# Side chains at the interface between a nanobody and RlpA

The starting design is a 120-residue nanobody (VHH) that sits against its target using framework residues as well as its CDR2 and CDR3 loops. The target is RlpA, an endolytic peptidoglycan transglycosylase from Hyphomicrobiales, and the sequence shown may be one domain of it. Every structure and binding outcome here comes from computation rather than experiment.

Target sequence: MGHRLNAAAAMIAASLAFTFSTGTASAQCGAASWYALTSKTASGERMNPAAMTAAHRSLPFGTKIKVVNKANGKSVVVRINDRGPFAKGRVLDLSKAAAQQLGFIRSGHTPVCIDRLS

Starting binder: EVQLLESGGGEVQPGGSLRLSCAASGFTFSSASMSWYRQAPGKQREWVSEINSDGSTYMAESVKGRFTISRDNAKNTLYLQMSSLRAEDTAVYYCAKEDEGSSSTAVAHWGQGTLVTVKP

Folding the sequences together gives this model.
């Protein structure tokens, strides 16, 4: 009875399941828009539409986040340098450069999910 | 009523130059932020460049070093000087007035566009 040879398969399944479950249990999702104006940000930086930056209600300035556009699957990394948006259901306002990379310049808004990287 | 009329498009060889103009009326031009956008056939509309009322300029990475935005407030005219043109610059180019009060919504006003074709 050669039943000992199948034990190796069980070892592979047990070792992989728990090591990849860290870090991303609670992504924030909601609507994003982009800035139409160059204005002073809450961090004191002047808004630069060409920089990869965003406004968020509460994340510390300098925080990097990964933003996924749920409508098309594109993603970018941006740095938080401003506060807002404060409208219900909006979670992020992006620079024009970030919105262009995410592919929603014309529509002006898109559903996103965000993950903190730092 | 805001009116934006683009001109200066046409056919050009690779490496060539064009200057686009946008005649503006119906608002106080000197206090508005102005932009150029473009849309190639089958592609999404993309931002190209912006000039604000204090003269500060911004360029998208894809055109940085090749395009220059400027304005003439005495003539109510926005310009885009394009040089080192490539096939990927083929698009309809739109002049836009930015809406200073609507940071969470896109685009205040667009022109009807001018076609730039870079021939192989």
């Amino acid at each position: 009875m050669g039943h000992r040879l199948n034990a190796a398969a069980a070892m592979i399944a047990a070792s992989l399941a728990f090591t990849f479950s860290t870090g991303t249990a609670s992504a924030q999702c909601g609507a994003a828009s982009w800035y139409a104006l160059t204005s002073k940000t809450a961090s004191g930086e002047r808004m630069n539409p060409a920089a990869m930056t965003a406004a968020h209600r509460s994340l510390p300035f300098g925080t990097k986040i990964k933003v996924v556009n749920k409508a098309n699957g594109k993603s970018v990394v941006v740095r938080i340098n401003d506060r807002g948006p404060f409208a219900k259901g909006r979670v992020l306002d992006l620079s024009k450069a970030a919105a262009q990379q995410l592919g929603f310049i014309r529509s002006g808004h898109t559903p996103v999910c965000i993950d903190r990287l730092s | 009523e805001v009116q934006l009329l683009e001109s200066g498009g046409g056919e050009v060889q690779p490496g060539g130059s064009l200057r686009l103009s946008c005649a503006a009326s119906g608002f106080t031009f000197s206090s508005a932020s102005m932009s150029w956008y473009r849309q190639a056939p089958g592609k999404q509309r993309e931002w190209v460049s912006e000039i604000n009322s204090d003269g500060s300029t911004y360029m998208a990475e894809s055109v940085k070093g090749r395009f220059t935005i400027s304005r003439d407030n005495a003539k109510n005219t926005l310009y885009l000087q394009m040089s080192s043109l490539r096939a990927e610059d083929t698009a309809v180019y739109y002049c836009a007035k930015e809406d200073e009060g609507s940071s969470s919504t896109a685009v205040a006003h667009w022109g009807q566009g001018t076609l730039v074709t870079v021939k192989p």

Numbering runs sequentially along each chain, without an antibody scheme. Binder Y37, W47, E50 and E98 gather around K96, on a target helix. CDR2 meets the target loop carrying R46, N48 and P49, while CDR3 lies beside W34, on a target strand.

Each variant makes one swap in the parent sequence, the best binder so far. A swap is carried forward only if it improves predicted binding.

## 1. V107M

Binder V107, in CDR3, rests against target W34 and is swapped for methionine. By the model's reckoning, the V107M variant is a weaker binder than the parent sequence. No reliable pose emerges, so its contacts are unknown. The longer side chain may fit poorly where compact valine sits.

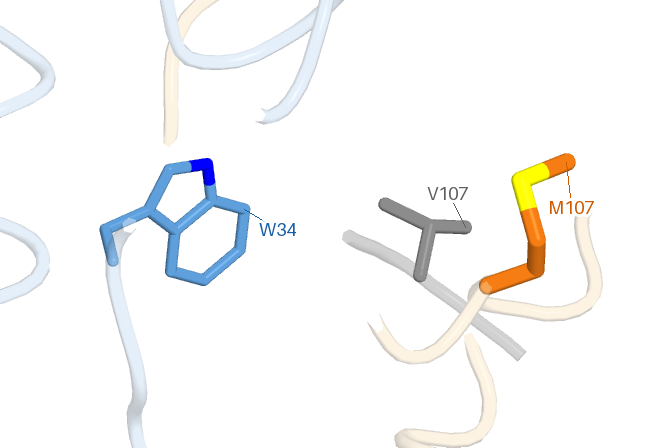
V107M beside target W34, with the old side chain gray, the new one orange and target residues blue. These views use one predicted model apiece and draw its polar contacts as dashes; some don't hold up in repeat predictions, and the text doesn't count them.

## 2. S103R

Binder S103, in CDR3, only grazes target W34 and Y35. Computationally, the binder carrying S103R binds more favorably than the parent sequence, and the swap is kept.

The arginine lies against target Y35, forms salt bridges with D82 and D93, and hydrogen-bonds to the backbone of R83. Its own backbone bonds to target R90. The gain probably comes from a long, positive side chain reaching acidic groups that serine cannot.

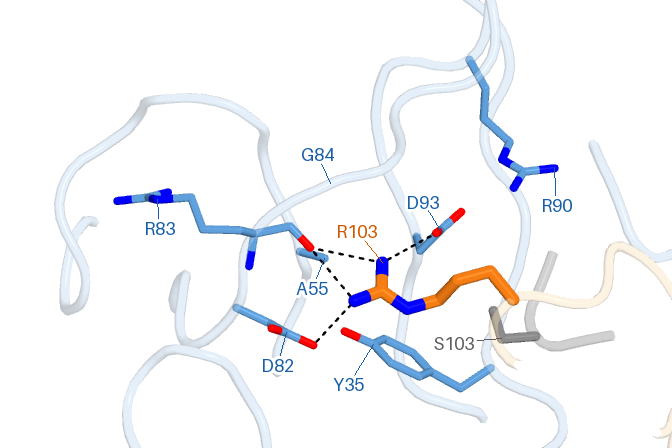
S103R among target Y35, D82, R83, R90 and D93.

## 3. Y58Q

Binder Y58, in CDR2, lies against target T38, N48 and P49 and hydrogen-bonds to R46. Y58Q makes predicted binding much weaker. The model cannot place this variant with confidence. Glutamine can still form hydrogen bonds, so the likely loss is the broad aromatic surface covering the target loop.

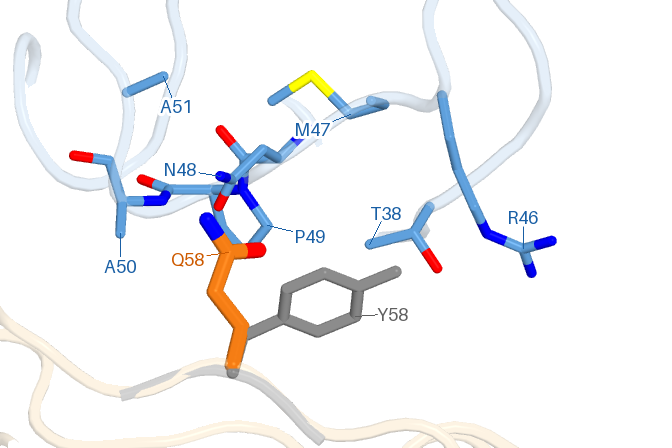
Y58Q overlaid on the parent's pose, near target T38, R46, N48 and P49.

## 4. E50K

Binder E50, in CDR2, forms a salt bridge with target K96. If E50K were made, binding would be expected to suffer badly. No dependable complex is predicted. Reversing the charge presumably replaces attraction with repulsion between two lysines.

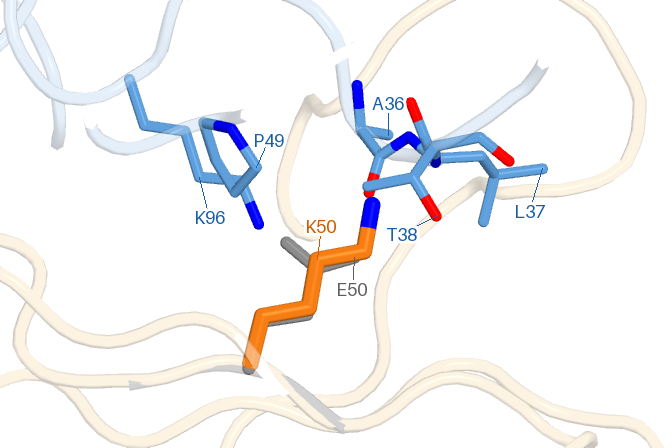
E50K overlaid on the parent's pose, near target A36, T38 and K96.

## 5. E98L

Binder E98, in CDR3, touches target A36 and pairs its charge with K96. By the model's reckoning, the E98L variant is a far weaker binder than the parent sequence. Its pose is uncertain. Leucine offers only a hydrophobic surface, where the target lysine probably needs a well-placed carboxylate.

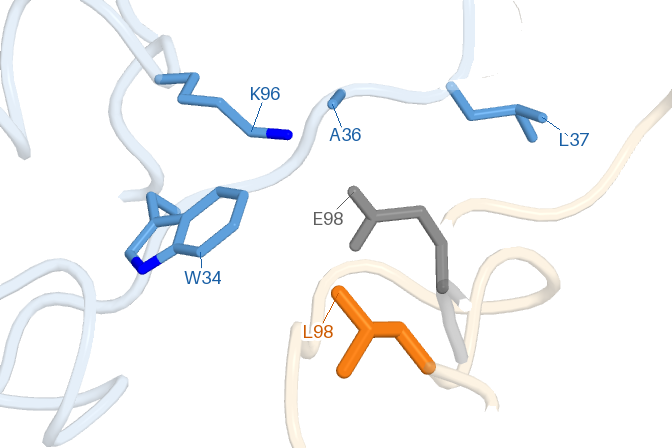
E98L near target W34, A36, L37 and K96.

## 6. A106L

Binder A106, in CDR3, makes only glancing contact with target W34 and G108. Computationally, the binder carrying A106L binds less favorably than the parent sequence. There is no trustworthy pose to inspect, and alanine's sparse contacts do not explain the decline.

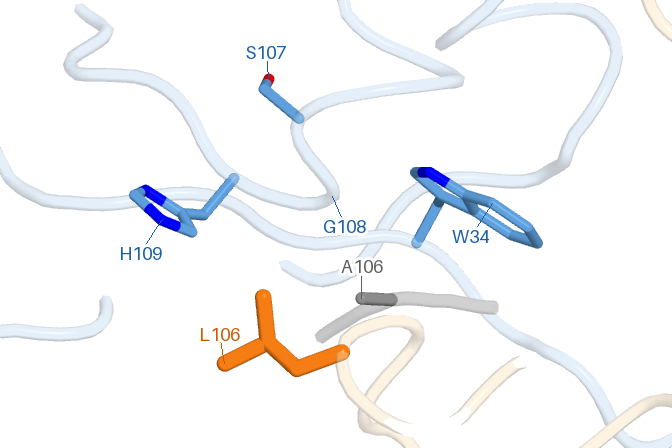
A106L near target W34, G108 and H109.

## 7. N52A

Binder N52, in CDR2, hydrogen-bonds to target T38. N52A makes predicted binding stronger, and it joins S103R in the parent sequence.

Alanine hardly reaches T38, but binder S56 gains a hydrogen bond to target R46. The smaller residue may let CDR2 settle into a better position, so a swap is best judged together with its neighbors.

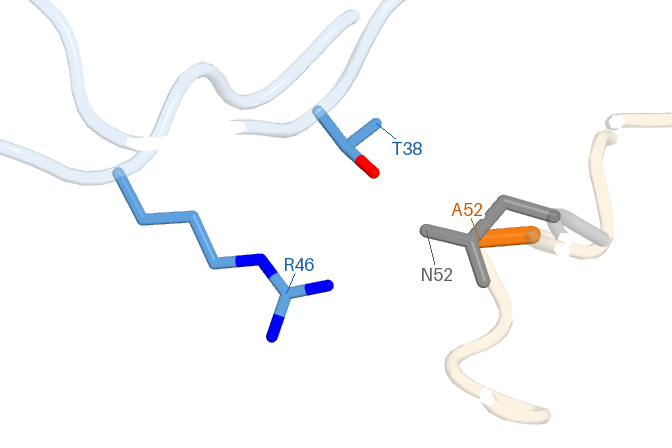
N52A beside target T38 and R46.

## 8. M59F

Binder M59, in CDR2, just brushes target A50. If M59F were made, predicted binding would be essentially untouched, so methionine stays. Phenylalanine makes the same marginal contact, suggesting that neither side chain contributes much to the interface.

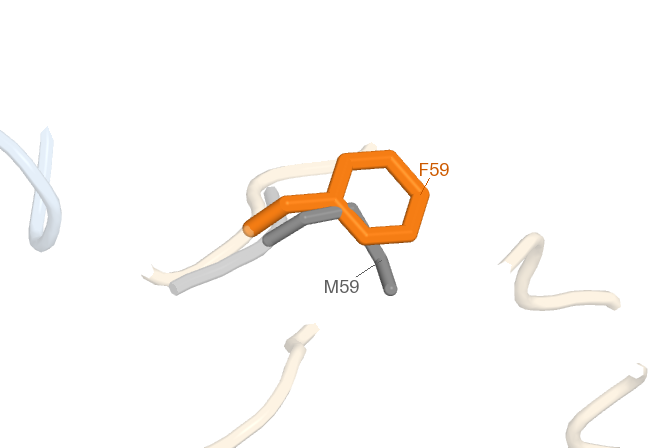
M59F, with no target residue close enough to be drawn.

## 9. T105G

Binder T105, in CDR3, has little contact with the nearby target W34. By the model's reckoning, the T105G variant is a far stronger binder than the parent sequence. The swap is kept alongside S103R and N52A.

Glycine makes a backbone-to-backbone hydrogen bond with W34. Having no side chain, it can approach closely and adopt backbone angles that threonine resists, which probably lets CDR3 meet the target strand.

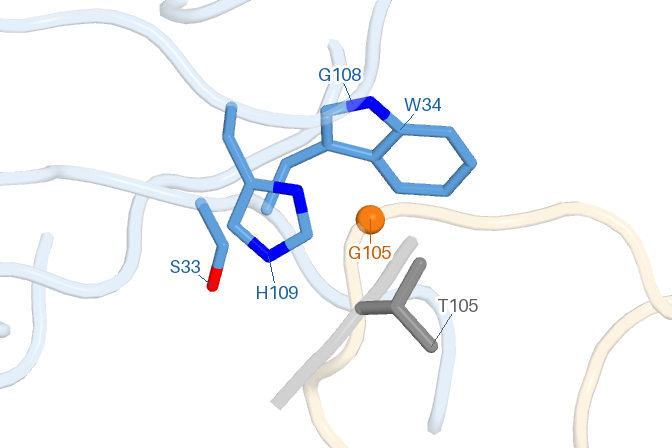
T105G near target S33, W34, G108 and H109.

## 10. R103A

Binder R103 now rests on target Y35 and D93, forms salt bridges with D82 and D93, and bonds to the backbone of R83. Its own backbone bonds to target S33. Computationally, the binder carrying R103A compares unfavorably with the parent sequence.

Alanine still touches Y35 and D93, but the salt bridges and hydrogen bonds disappear. This supports the idea that arginine contributes through charge and reach.

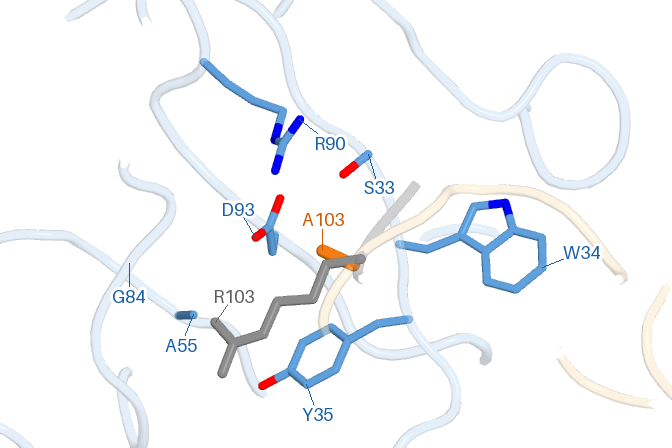
R103A near target S33, Y35, R90 and D93.

## 11. G105D

Binder G105 hydrogen-bonds to the main chain of target W34. G105D makes modelled binding much weaker.

Aspartate gains a salt bridge with target R90, but the W34 bond is gone. Binder R103 also loses its backbone bond to target S33 and its packing against D93. A side chain here seems to displace the loop, at a cost the new charge pair cannot repay.

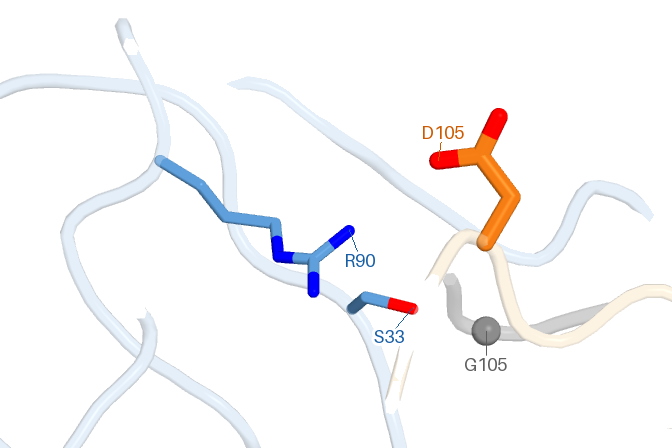
G105D near target S33 and R90, with the parent overlaid on the variant's pose.

## 12. E98D

Binder E98 still contacts target A36 and K96, and aspartate offers the same charge on a side chain one carbon shorter. If E98D were made, binding would be expected to be severely compromised.

Both the A36 packing and the K96 salt bridge persist, so the contacts do not explain the loss. Glutamate's extra length may give the charge pair better geometry.

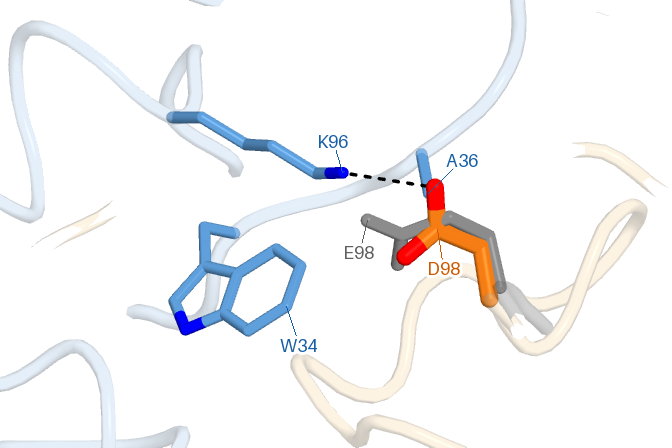
E98D near target W34, A36 and K96.

## 13. D54R

Binder D54, in CDR2, forms a salt bridge with target R46. By the model's reckoning, the D54R variant is a weaker binder than the parent sequence.

The new arginine hydrogen-bonds to the side chain and backbone of target T38, but lies against the equally positive R46. Binder S56 and Y58 both lose their bonds to R46. Repulsion and the disrupted network probably outweigh the added contacts.

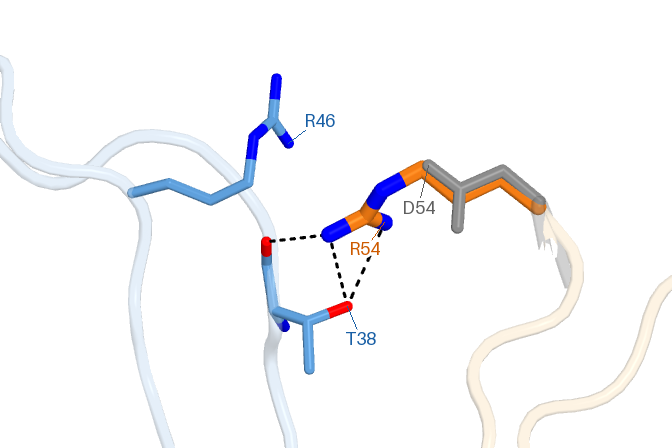
D54R beside target T38 and R46.

## 14. E98F

Binder E98, packed against target A36 and paired with K96, is swapped for phenylalanine. Computationally, the binder carrying E98F binds far less favorably than the parent sequence. It finds no convincing pose. Taken with leucine and aspartate, this suggests that the position needs both glutamate's charge and its length.

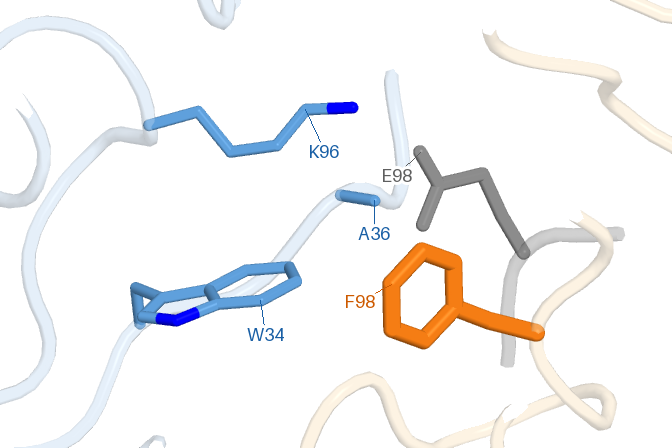
E98F overlaid on the parent's pose, near target W34, A36 and K96.

## 15. A106H

Binder A106 now only skims target W34. A106H leaves predicted binding about the same, and alanine stays. Histidine's contact with W34 is just as light. Size alone therefore seems unlikely to explain the leucine result, although that swap was made in an earlier parent sequence.

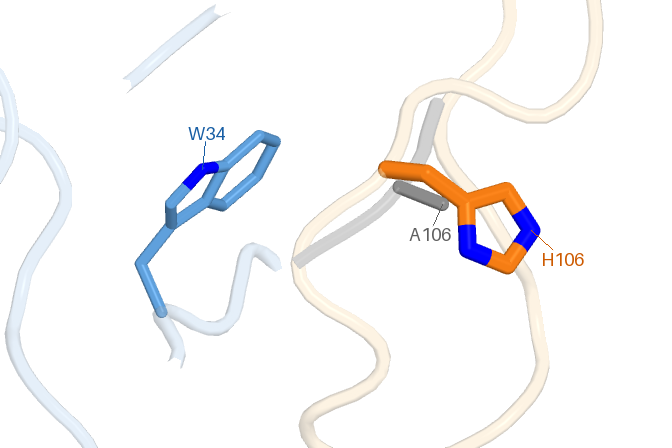
A106H beside target W34.

## 16. E50K

The lysine swap is repeated in a parent sequence that has since gained N52A and T105G. Here binder E50 touches target A36 as well as pairing with K96. If E50K were made, predicted binding would be severely compromised. Again no reliable pose results, and the gains elsewhere apparently cannot offset a like charge facing K96.

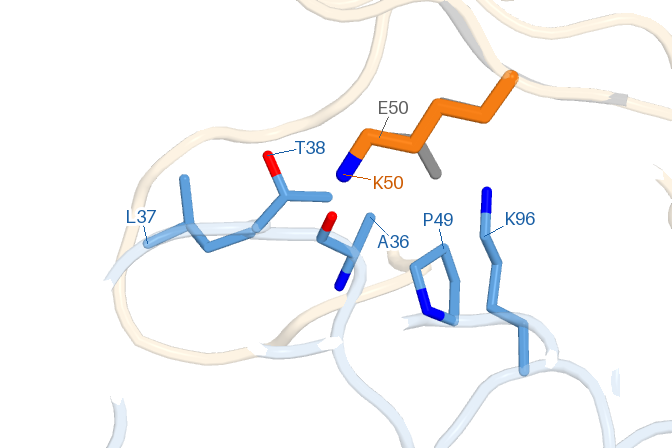
E50K overlaid on the parent's pose, near target A36, P49 and K96.

## 17. V107F

Binder V107 is now only lightly in contact with target W34. By the model's reckoning, the V107F variant is a far weaker binder than the parent sequence. Its placement is unresolved. Methionine and phenylalanine are both larger than valine, so room may be limited here despite the light contact.

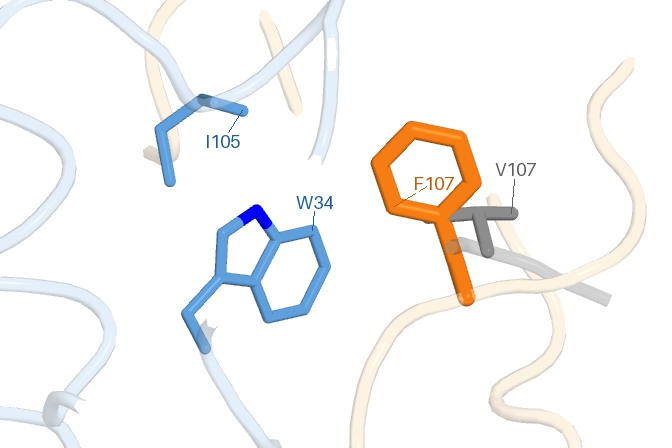
V107F overlaid on the parent's pose, near target W34 and I105.

## 18. D54E

Binder D54 pairs with target R46, and glutamate carries the same charge one carbon farther out. Computationally, the binder carrying D54E binds less favorably than the parent sequence.

Glutamate scarcely contacts R46, and binder S56 loses its bond to that arginine. The longer side chain probably puts the carboxylate out of position.

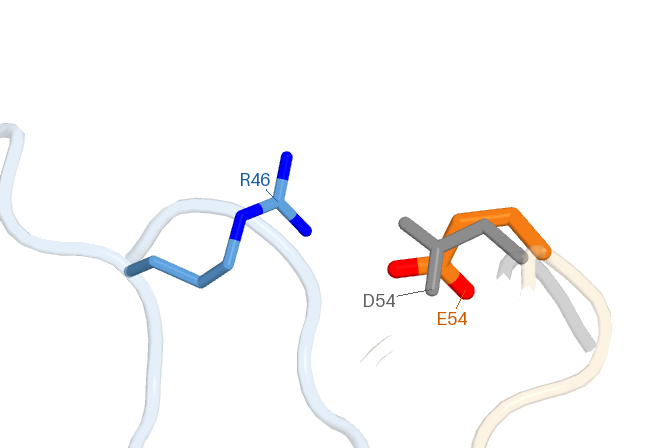
D54E beside target R46.

## 19. S104M

Binder S104, in CDR3, hydrogen-bonds through its backbone to target H109. S104M makes no clear difference to predicted binding, so serine stays. Methionine lacks that bond and only brushes target S33, W34, R90 and G108. The bond may be worth little, or these light contacts may compensate.

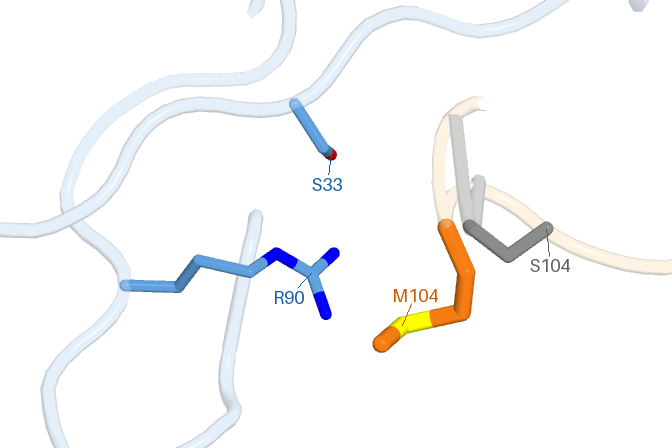
S104M near target S33 and R90.

## The final design and what the target wants

The best design is variant 9, which carries N52A, S103R and T105G and is predicted to bind far better than the start. Its interface is modelled with confidence.

Final binder: EVQLLESGGGEVQPGGSLRLSCAASGFTFSSASMSWYRQAPGKQREWVSEIASDGSTYMAESVKGRFTISRDNAKNTLYLQMSSLRAEDTAVYYCAKEDEGSRSGAVAHWGQGTLVTVKP

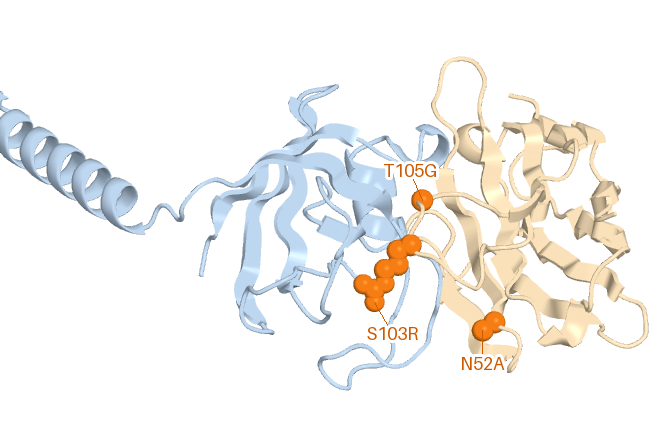
The final complex, with the target pale blue, the binder pale orange and the side chains that differ from the start as orange spheres.

The predictions favor charges matched to the target in both sign and reach. Target K96 is best served by glutamates at binder positions 50 and 98, and it also hydrogen-bonds with binder S35 and Y37. Target R46 prefers aspartate at binder position 54, supported by S56 and the aromatic Y58, with a small alanine at 52. Target D82 and D93 favor arginine at binder position 103.

Near target W34, the predictions favor a close backbone approach, with glycine at binder position 105 and compact valine at 107. Binder positions 59, 104 and 106 each tolerate a swap without benefit, although leucine at 106 is disfavored. Framework residues Y37 and Q44 through W47 also contact the target, but no variant tests them.

The swaps to avoid, by these predictions, are positive charges facing target K96 or R46, hydrophobic replacements for binder E98, loss of the ring at 58, and added bulk at 105 or 107. Even exchanging aspartate and glutamate at 54 or 98 weakens modelled binding.